The binder covers a stretch of beta strands and neighboring loops on a DUF1416 domain-containing protein from Actinomycetes. This surface offers exposed backbone, several aromatic rings, a few charges and a loop near the N-terminus.

Target sequence: MTDGCGAPQQTAVAADEDTNGQVVVAGKVTGGDGPLGGAYVRLLNADGEFAGEVQASPEGDFRFYAAPGSWTVRALHRTGNGEASVSAEGPGVHQVAIAVA

Starting minibinder, 92 residues: MRIKIIIGKDGKVLEEEVIEVKTNKSPVQIFIGIPELPEYFMMRQYVEKDENGNLEMTIVFAPRDPVEVSEELAERVFERIVEKIKEWAKSQ

A model of the two together, with the target as the first chain:
């Protein structure tokens, strides 16, 4: 029971979604059979240091409200891991797709 | 904006604090250096705008499934998180 403290569930983020001036790193985790739900998604800075971790929705969606910068997003699942990097320097949605292999 | 930090367990809020900051930037990278976070907790974030146009970012930490976290550990981690955010806020 890792949620239920008033935080909304992760939802898909459209590329043109209004972010209220925030830098958003968002995307979808996929596996061999399509979207992969429940993966842990870790946000790492340019030096590989931990900055945060969320659990993807049952549909594989995740989002982070991040500071401007270069980020690596790493998906962690018992079936495998994956990662992708993104340069998210300005307000708006920066989409990242992560395939777990 | 305001940053509302919540730490919870078993569907309950254990600790909550609101910190006012002069920036709209996310504090996320200041969690670097709190090793209990990647080990025991996961995070959720959302942002709302109030009727005056001011932003409030809520950041919720809760134990990672299936990790067991004592309330004492959660409270210690919460205190550290709040301390780091307050220090960061002074530099903004």
């Amino acid at each position: 029971m890792t949620d239920g403290c008033g935080a909304p569930q992760q939802t898909a983020v459209a590329a043109d979604e209004d972010t209220n001036g925030q830098v958003v790193v968002a995307g979808k985790v996929t596996g061999g059979d399509g979207p992969l739900g429940g993966a842990y998604v870790r946000l790492l800075n340019a030096d590989g240091e931990f900055a945060g971790e969320v659990q993807a929705s049952p549909e594989g969606d995740f989002r982070f409200y991040a500071a401007p910068g270069s980020w690596t997003v790493r998906a962690l699942h018992r079936t495998g891991n994956g990662e992708a990097s993104v340069s998210a320097e300005g307000p708006g949605v920066h989409q990242v797709a992560i395939a777990v292999a | 904006m305001r940053i509302k930090i919540i730490i919870g367990k078993d569907g309950k809020v254990l600790e909550e604090e609101v910190i006012e900051v002069k920036t709209n930037k996310s504090p996320v990278q200041i969690f670097i250096g709190i090793p209990e976070l990647p080990e025991y907790f996961m995070m959720r974030q959302y942002v709302e705008k109030d009727e005056n146009g001011n932003l409030e970012m809520t950041i919720v930490f809760a134990p990672r499934d299936p990790v067991e976290v004592s309330e004492e550990l959660a409270e210690r981690v919460f205190e550290r998180i709040v301390e780091k955010i307050k220090e960061w806020a002074k530099s903004q």

All structures and binding effects here are computed predictions, not measurements. Each trial swaps binder residues in the running best, and the swaps stay only if the design improves.

## Trial 1: V28L and Q45N

Binder loop residue Val28 rests against the target's Leu43, Ala51, Ala66 and Trp71, while Gln45, on binder strand 3, hydrogen-bonds to the backbone of target Tyr65. According to the prediction, these swaps make the binder better at holding the target, and both stay.

Asn45 keeps the hydrogen bond, and Leu28 touches only target Ala66. The contacts don't explain the gain, and neither swap can claim it alone.

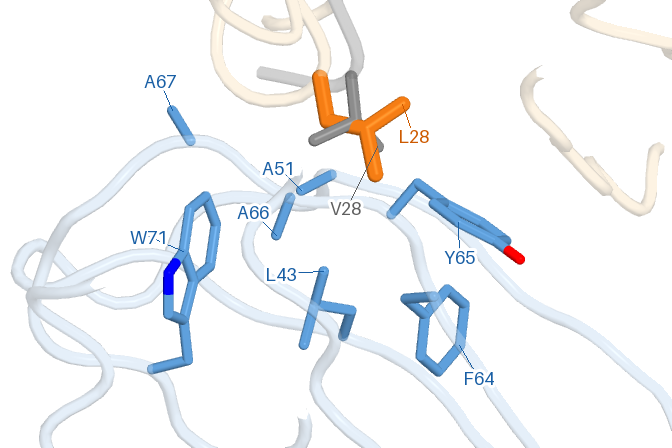
V28L near target Leu43, Ala66 and Trp71, with the old side chain gray, the new one orange and target residues blue. Throughout, dashed lines are the polar contacts of just the one model drawn; some don't hold up in repeat predictions, and the text doesn't count them.

## Trial 2: L37W

Leu37, in binder helix 1, leans on target Phe50. Relative to the running best, L37W is predicted to bind worse.

The tryptophan also reaches target Gly52, but binder Pro38 loses its backbone hydrogen bond to target Arg42. The bulky ring may nudge its neighbor out of place.

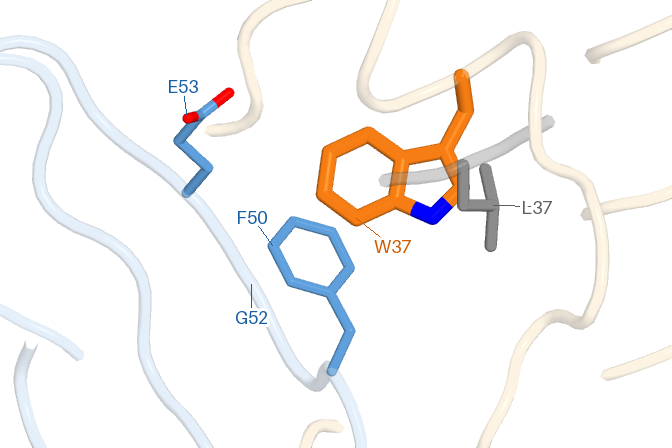
L37W beside target Phe50, Gly52 and Glu53.

## Trial 3: N45D and V47Y

On binder strand 3, Asn45 bonds to the backbone of target Tyr65, and Val47 touches target Gln22 and Tyr65. Together, the swaps make predicted binding much weaker.

No reliable bound structure emerges. Aspartate cannot donate a hydrogen bond as an amide does, and tyrosine may be too large, but both explanations are guesses.

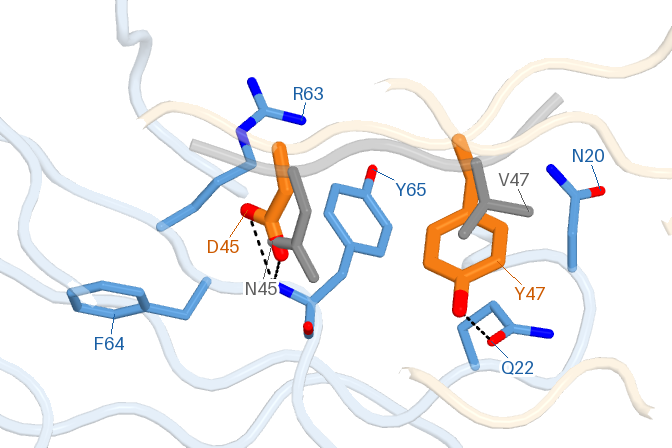
N45D and V47Y near target Gln22 and Tyr65.

## Trial 4: L37V and R64K

Binder Leu37 touches target Phe50. Arg64, in a binder loop, lies against target Tyr40 and forms a salt bridge with target Glu53, close to the target's positive Arg42. Honestly, this mutant looks like a step backward in the model.

Val37 still meets Phe50, and Lys64 keeps the salt bridge but loses Tyr40. Arginine's flat tip may suit that ring better, though the smaller valine could also matter.

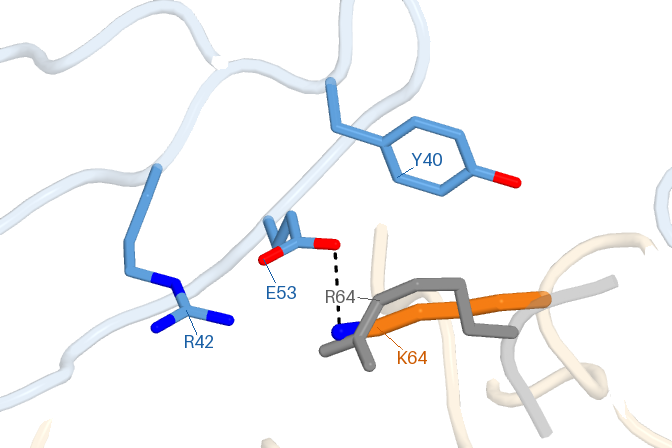
R64K among target Tyr40, Arg42 and Glu53.

## Trial 5: I32A

Binder loop residue Ile32 touches target Glu49. If you make I32A, predicted binding goes up, and the swap joins the running best.

Alanine keeps the same contact. Perhaps a large greasy side chain is a liability beside a charged one.

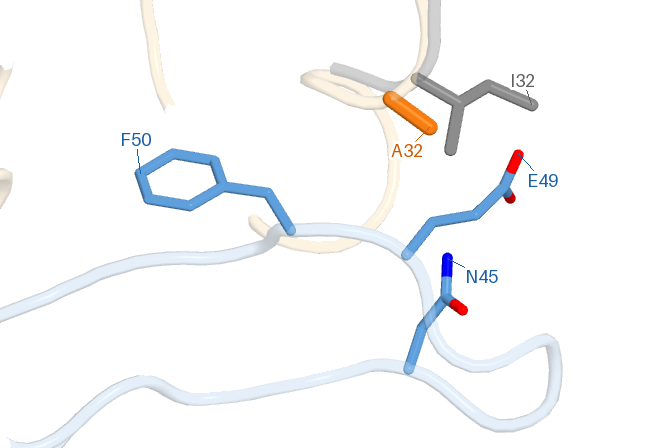
I32A near target Asn45, Glu49 and Phe50.

## Trial 6: M42L and R64Y

Met42, on binder strand 3, shares target Tyr40 with binder Arg64, which also pairs with target Glu53. The prediction says these swaps leave the binder worse at holding the target.

Leu42 adds contacts with target Glu53 and Val54, while Tyr64 trades the salt bridge for a hydrogen bond. Losing the charge pair may outweigh the extra packing.

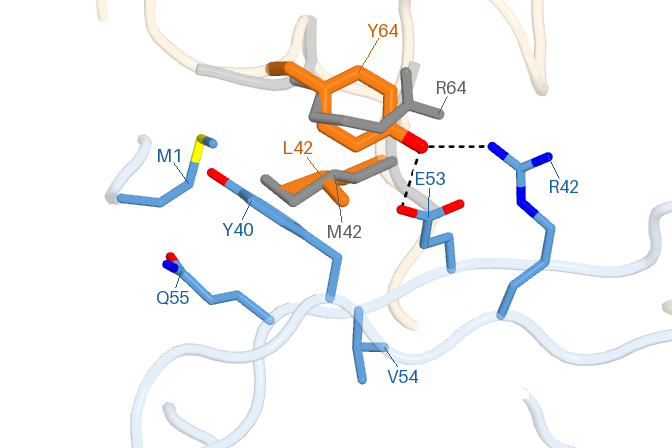
M42L and R64Y near target Tyr40, Glu53 and Val54.

## Trial 7: L28H and A62V

Binder Leu28 touches target Ala66, while Ala62, on binder strand 4, has no lasting partner. Relative to the running best, this mutant is expected to bind far worse.

His28 shifts to target Ala51, Ala67 and Trp71, and Val62 only grazes target Cys5. A polar ring may suit the greasy patch poorly, though the swaps aren't separated.

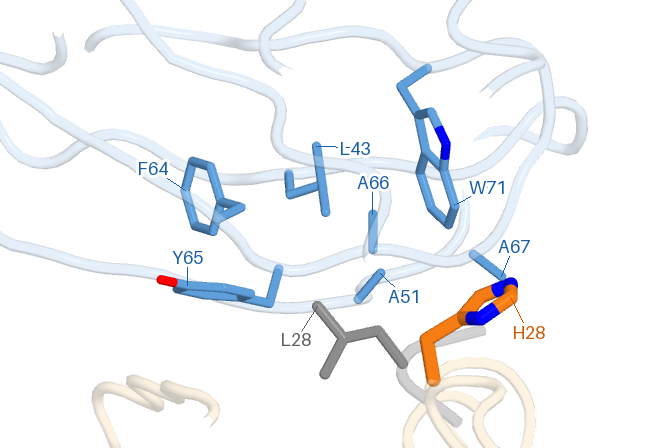
L28H near target Ala51, Ala66, Ala67 and Trp71.

## Trial 8: N24A and M42L

Binder loop residue Asn24 hydrogen-bonds through its backbone to target Gln22, and binder Met42 touches target Tyr40. The swaps make computed binding weaker.

Ala24 keeps its bond, and Leu42 again adds target Glu53 and Val54, but binder Asp65 loses its backbone bond to Tyr40. Branched leucine may fit less well than flexible methionine, although either swap could be responsible.

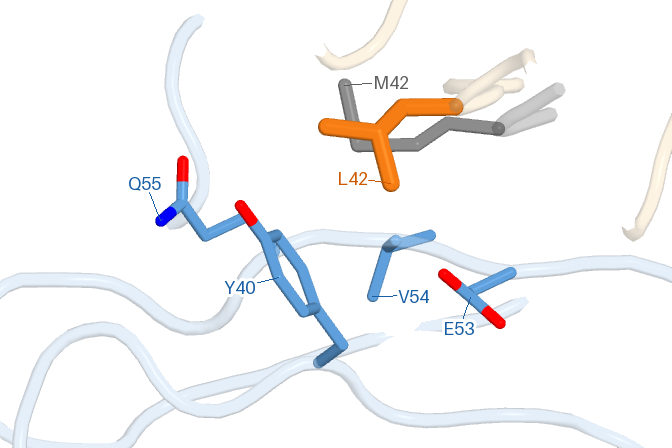
M42L near target Tyr40, Glu53 and Val54.

## Trial 9: L28F and Q29R

Binder Leu28 sits on target Ala66, and its neighbor Gln29 just brushes target Asn45, Ala67 and Trp71. This mutant looks like a big step backward in the prediction.

Phe28 moves to target Leu43 and Phe64, while Arg29 bonds to the backbone of target Pro68 and rests on Trp71. Binder Lys25 loses target Ala67, suggesting that the extra bulk displaces the binder's loop.

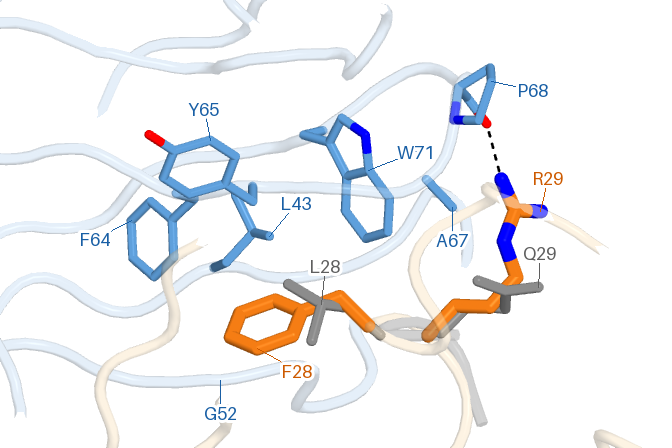
L28F and Q29R near target Leu43, Phe64, Pro68 and Trp71.

## Trial 10: R44Y and R64I

Arg44, on binder strand 3, forms a salt bridge with target Asp3, as binder Arg64 does with target Glu53. If you make both swaps, modelled binding goes down.

Tyr44 touches target Ala7 and Val54, and Ile64 keeps only target Tyr40. Both salt bridges disappear, and the new packing apparently doesn't compensate.

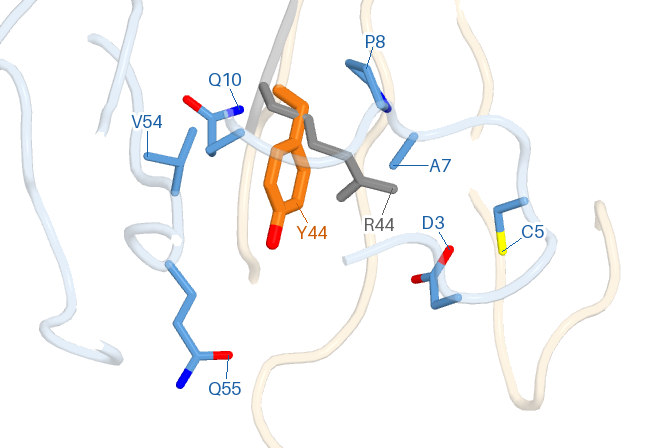
R44Y near target Asp3, Ala7 and Val54.

## Trial 11: A62W

Binder Ala62 makes no consistent contact with the target. According to the prediction, A62W loosens the binder's hold.

Trp62 lies along target Thr2, Asp3 and Gly4 and bonds to Thr2's backbone. Meanwhile, binder Val60 loses target Ala7, and binder Arg64 loses target Tyr40. Accommodating the ring may cost more here than it returns.

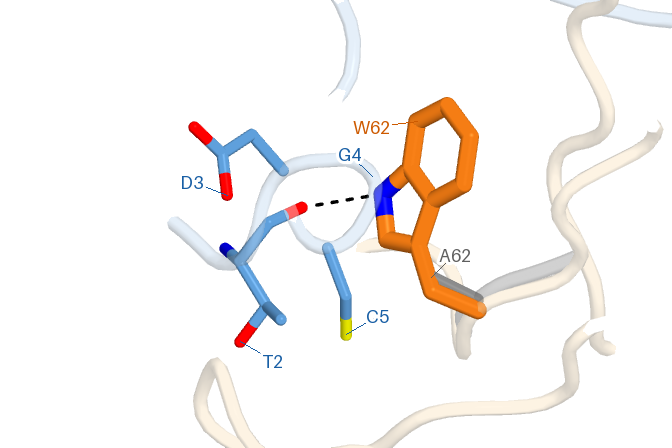
A62W beside target Thr2, Asp3 and Gly4.

## Trial 12: M57Y

Met57, on binder strand 4, only skims target Gln22 and Tyr65. Relative to the running best, M57Y is expected to bind far worse.

Tyr57 presses against Tyr65 and bonds to its backbone. Binder Ser26 and Asn45 already use that backbone, so the ring may crowd a well-served site.

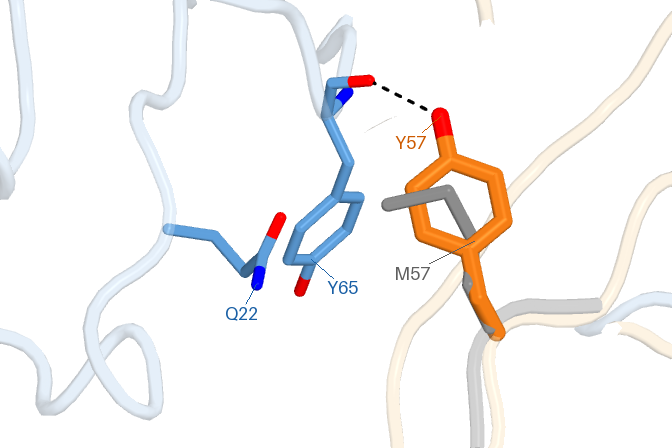
M57Y beside target Gln22 and Tyr65.

## Trial 13: M43L and R64L

Met43, on binder strand 3, covers target Gly52 and pairs backbone to backbone with target Glu53, the charge partner of binder Arg64. These swaps make predicted binding much weaker.

Leu43 keeps methionine's contacts, while Leu64 retains only target Tyr40. The lost salt bridge is a likely contributor, but leucine's shape at 43 could matter too.

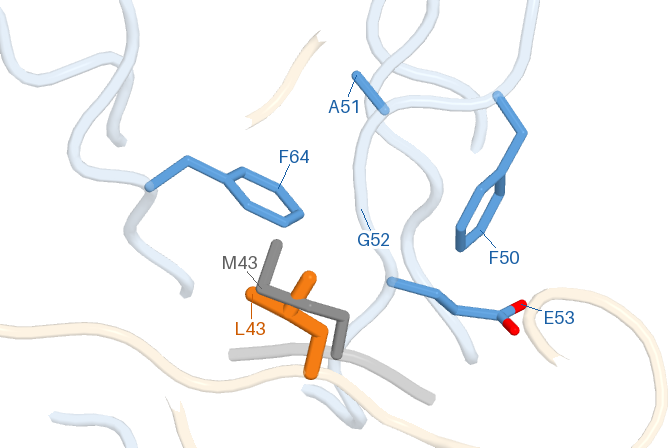
M43L near target Gly52, Glu53 and Phe64.

## Trial 14: V13L and L28F

Val13, on binder strand 2, grazes target Cys5, and binder Leu28 touches target Ala66. Honestly, the modelled mutant looks like a large step backward.

Leu13 finds no steady partner, and Phe28 leaves Ala66 for target Leu43, Gly52 and Phe64. Position 28 seems to dislike rings, though each has arrived with another swap.

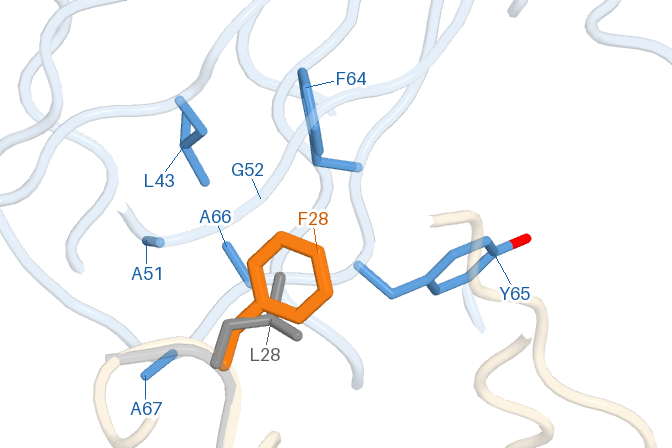
L28F near target Leu43, Gly52, Phe64 and Ala66.

## Trial 15: M42Y and V47E

Binder Met42 rests on target Tyr40, and binder Val47 on target Gln22 and Tyr65. If you make these swaps, predicted binding drops sharply.

The bound arrangement is too uncertain to read. A charge against Tyr65's ring or excess bulk at binder position 42 could be the cause.

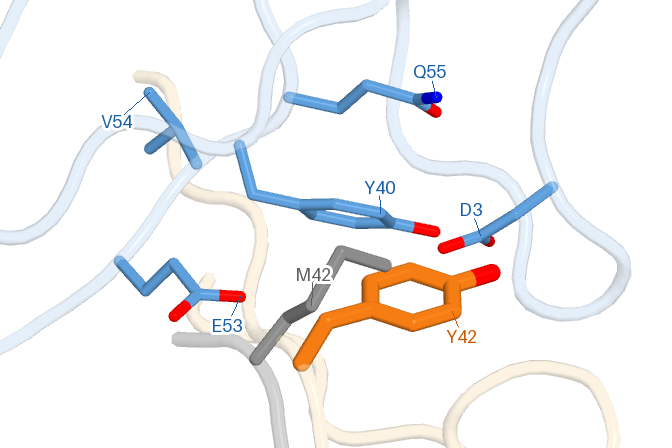
M42Y near target Tyr40, Glu53 and Gln55.

## Trial 16: R44Q and A62W

Binder Arg44 pairs with target Asp3 and touches target Ala7, while binder Ala62 has no regular partner. According to the prediction, these swaps make the binder better at holding the target, and both stay.

Gln44 bonds to the backbone of target Pro8 and touches target Val54. Trp62 covers target Asp3 and Gly4. Since A62W alone fares worse, R44Q makes the difference when tryptophan is present, perhaps by freeing the target's N-terminal loop to settle against the ring.

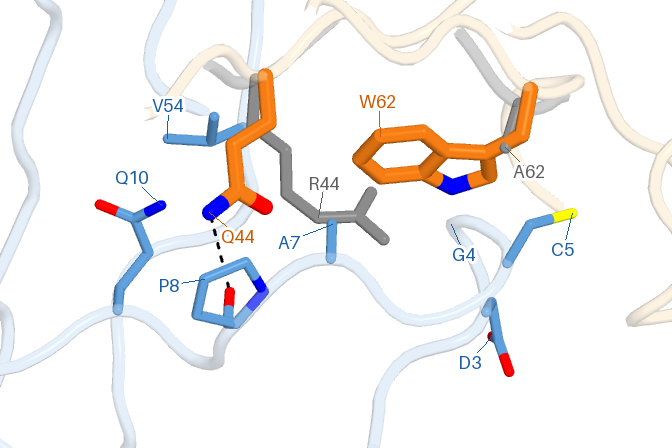
R44Q and A62W near target Asp3, Gly4, Pro8 and Val54.

## Trial 17: Q44Y and V60G

Binder Gln44 bonds to target Pro8, and Val60, on binder strand 4, touches target Gly4. Relative to the new running best, this mutant is predicted to bind worse.

Tyr44 lies against target Ala7 and Pro8 without the hydrogen bond, and Gly60 loses steady contact. Either loss could matter, and glycine also tends to destabilize strands.

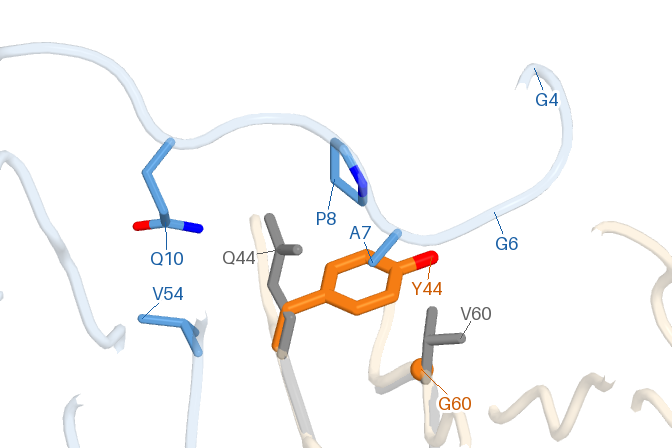
Q44Y and V60G near target Gly4, Ala7 and Pro8.

## Trial 18: L37W

Binder Leu37 still leans on target Phe50. In this background, L37W makes predicted binding much weaker.

Trp37 spreads across target Phe50, Ala51 and Gly52, and binder Pro38 again loses its bond to target Arg42. The repeat suggests that tryptophan is too big here.

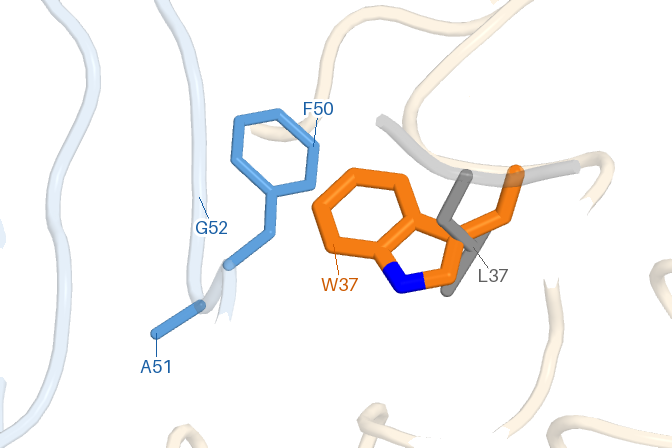
L37W beside target Phe50, Ala51 and Gly52.

## The final design

The overall best comes from trial 16 and carries V28L, I32A, R44Q, Q45N and A62W. It is predicted to bind far better than the start, with a confidently modelled interface.

Final sequence: MRIKIIIGKDGKVLEEEVIEVKTNKSPLQIFAGIPELPEYFMMQNYVEKDENGNLEMTIVFWPRDPVEVSEELAERVFERIVEKIKEWAKSQ

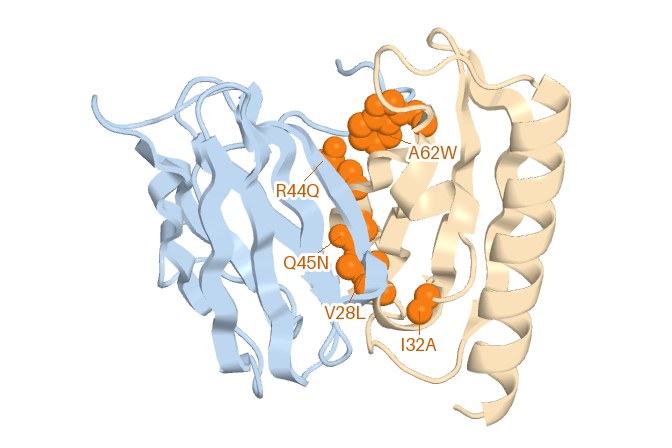
The final complex, with the target pale blue, the binder pale orange and side chains changed from the start as orange spheres.

## What this target wants

The predictions favor a binder that hydrogen-bonds to the target's backbone. Binder strand 3 is central: Met43 pairs with target Glu53, and the amides Gln44 and Asn45 reach target Pro8 and Tyr65, respectively. Binder Ser26 also bonds to Tyr65, and the backbone of binder Pro38 holds target Arg42.

Around those bonds, they favor moderate nonpolar side chains on the binder: Leu28 in the loop, Leu37 on target Phe50, Met42 on target Tyr40, Val47 on target Tyr65 and Val60 on target Gly4. Small alanine suits binder position 32, and arginine at 64 serves both target Tyr40 and Glu53. Tryptophan at 62 is favored alongside Gln44, but not Arg44.

The clearest things to avoid in the binder are tryptophan at 37 and tyrosine at 57, both predicted to weaken binding despite making new contacts. Paired swaps also argue, less directly, against rings at 28 or 44, tyrosine or glutamate at 47, aspartate at 45, and replacing Met42 or Arg64.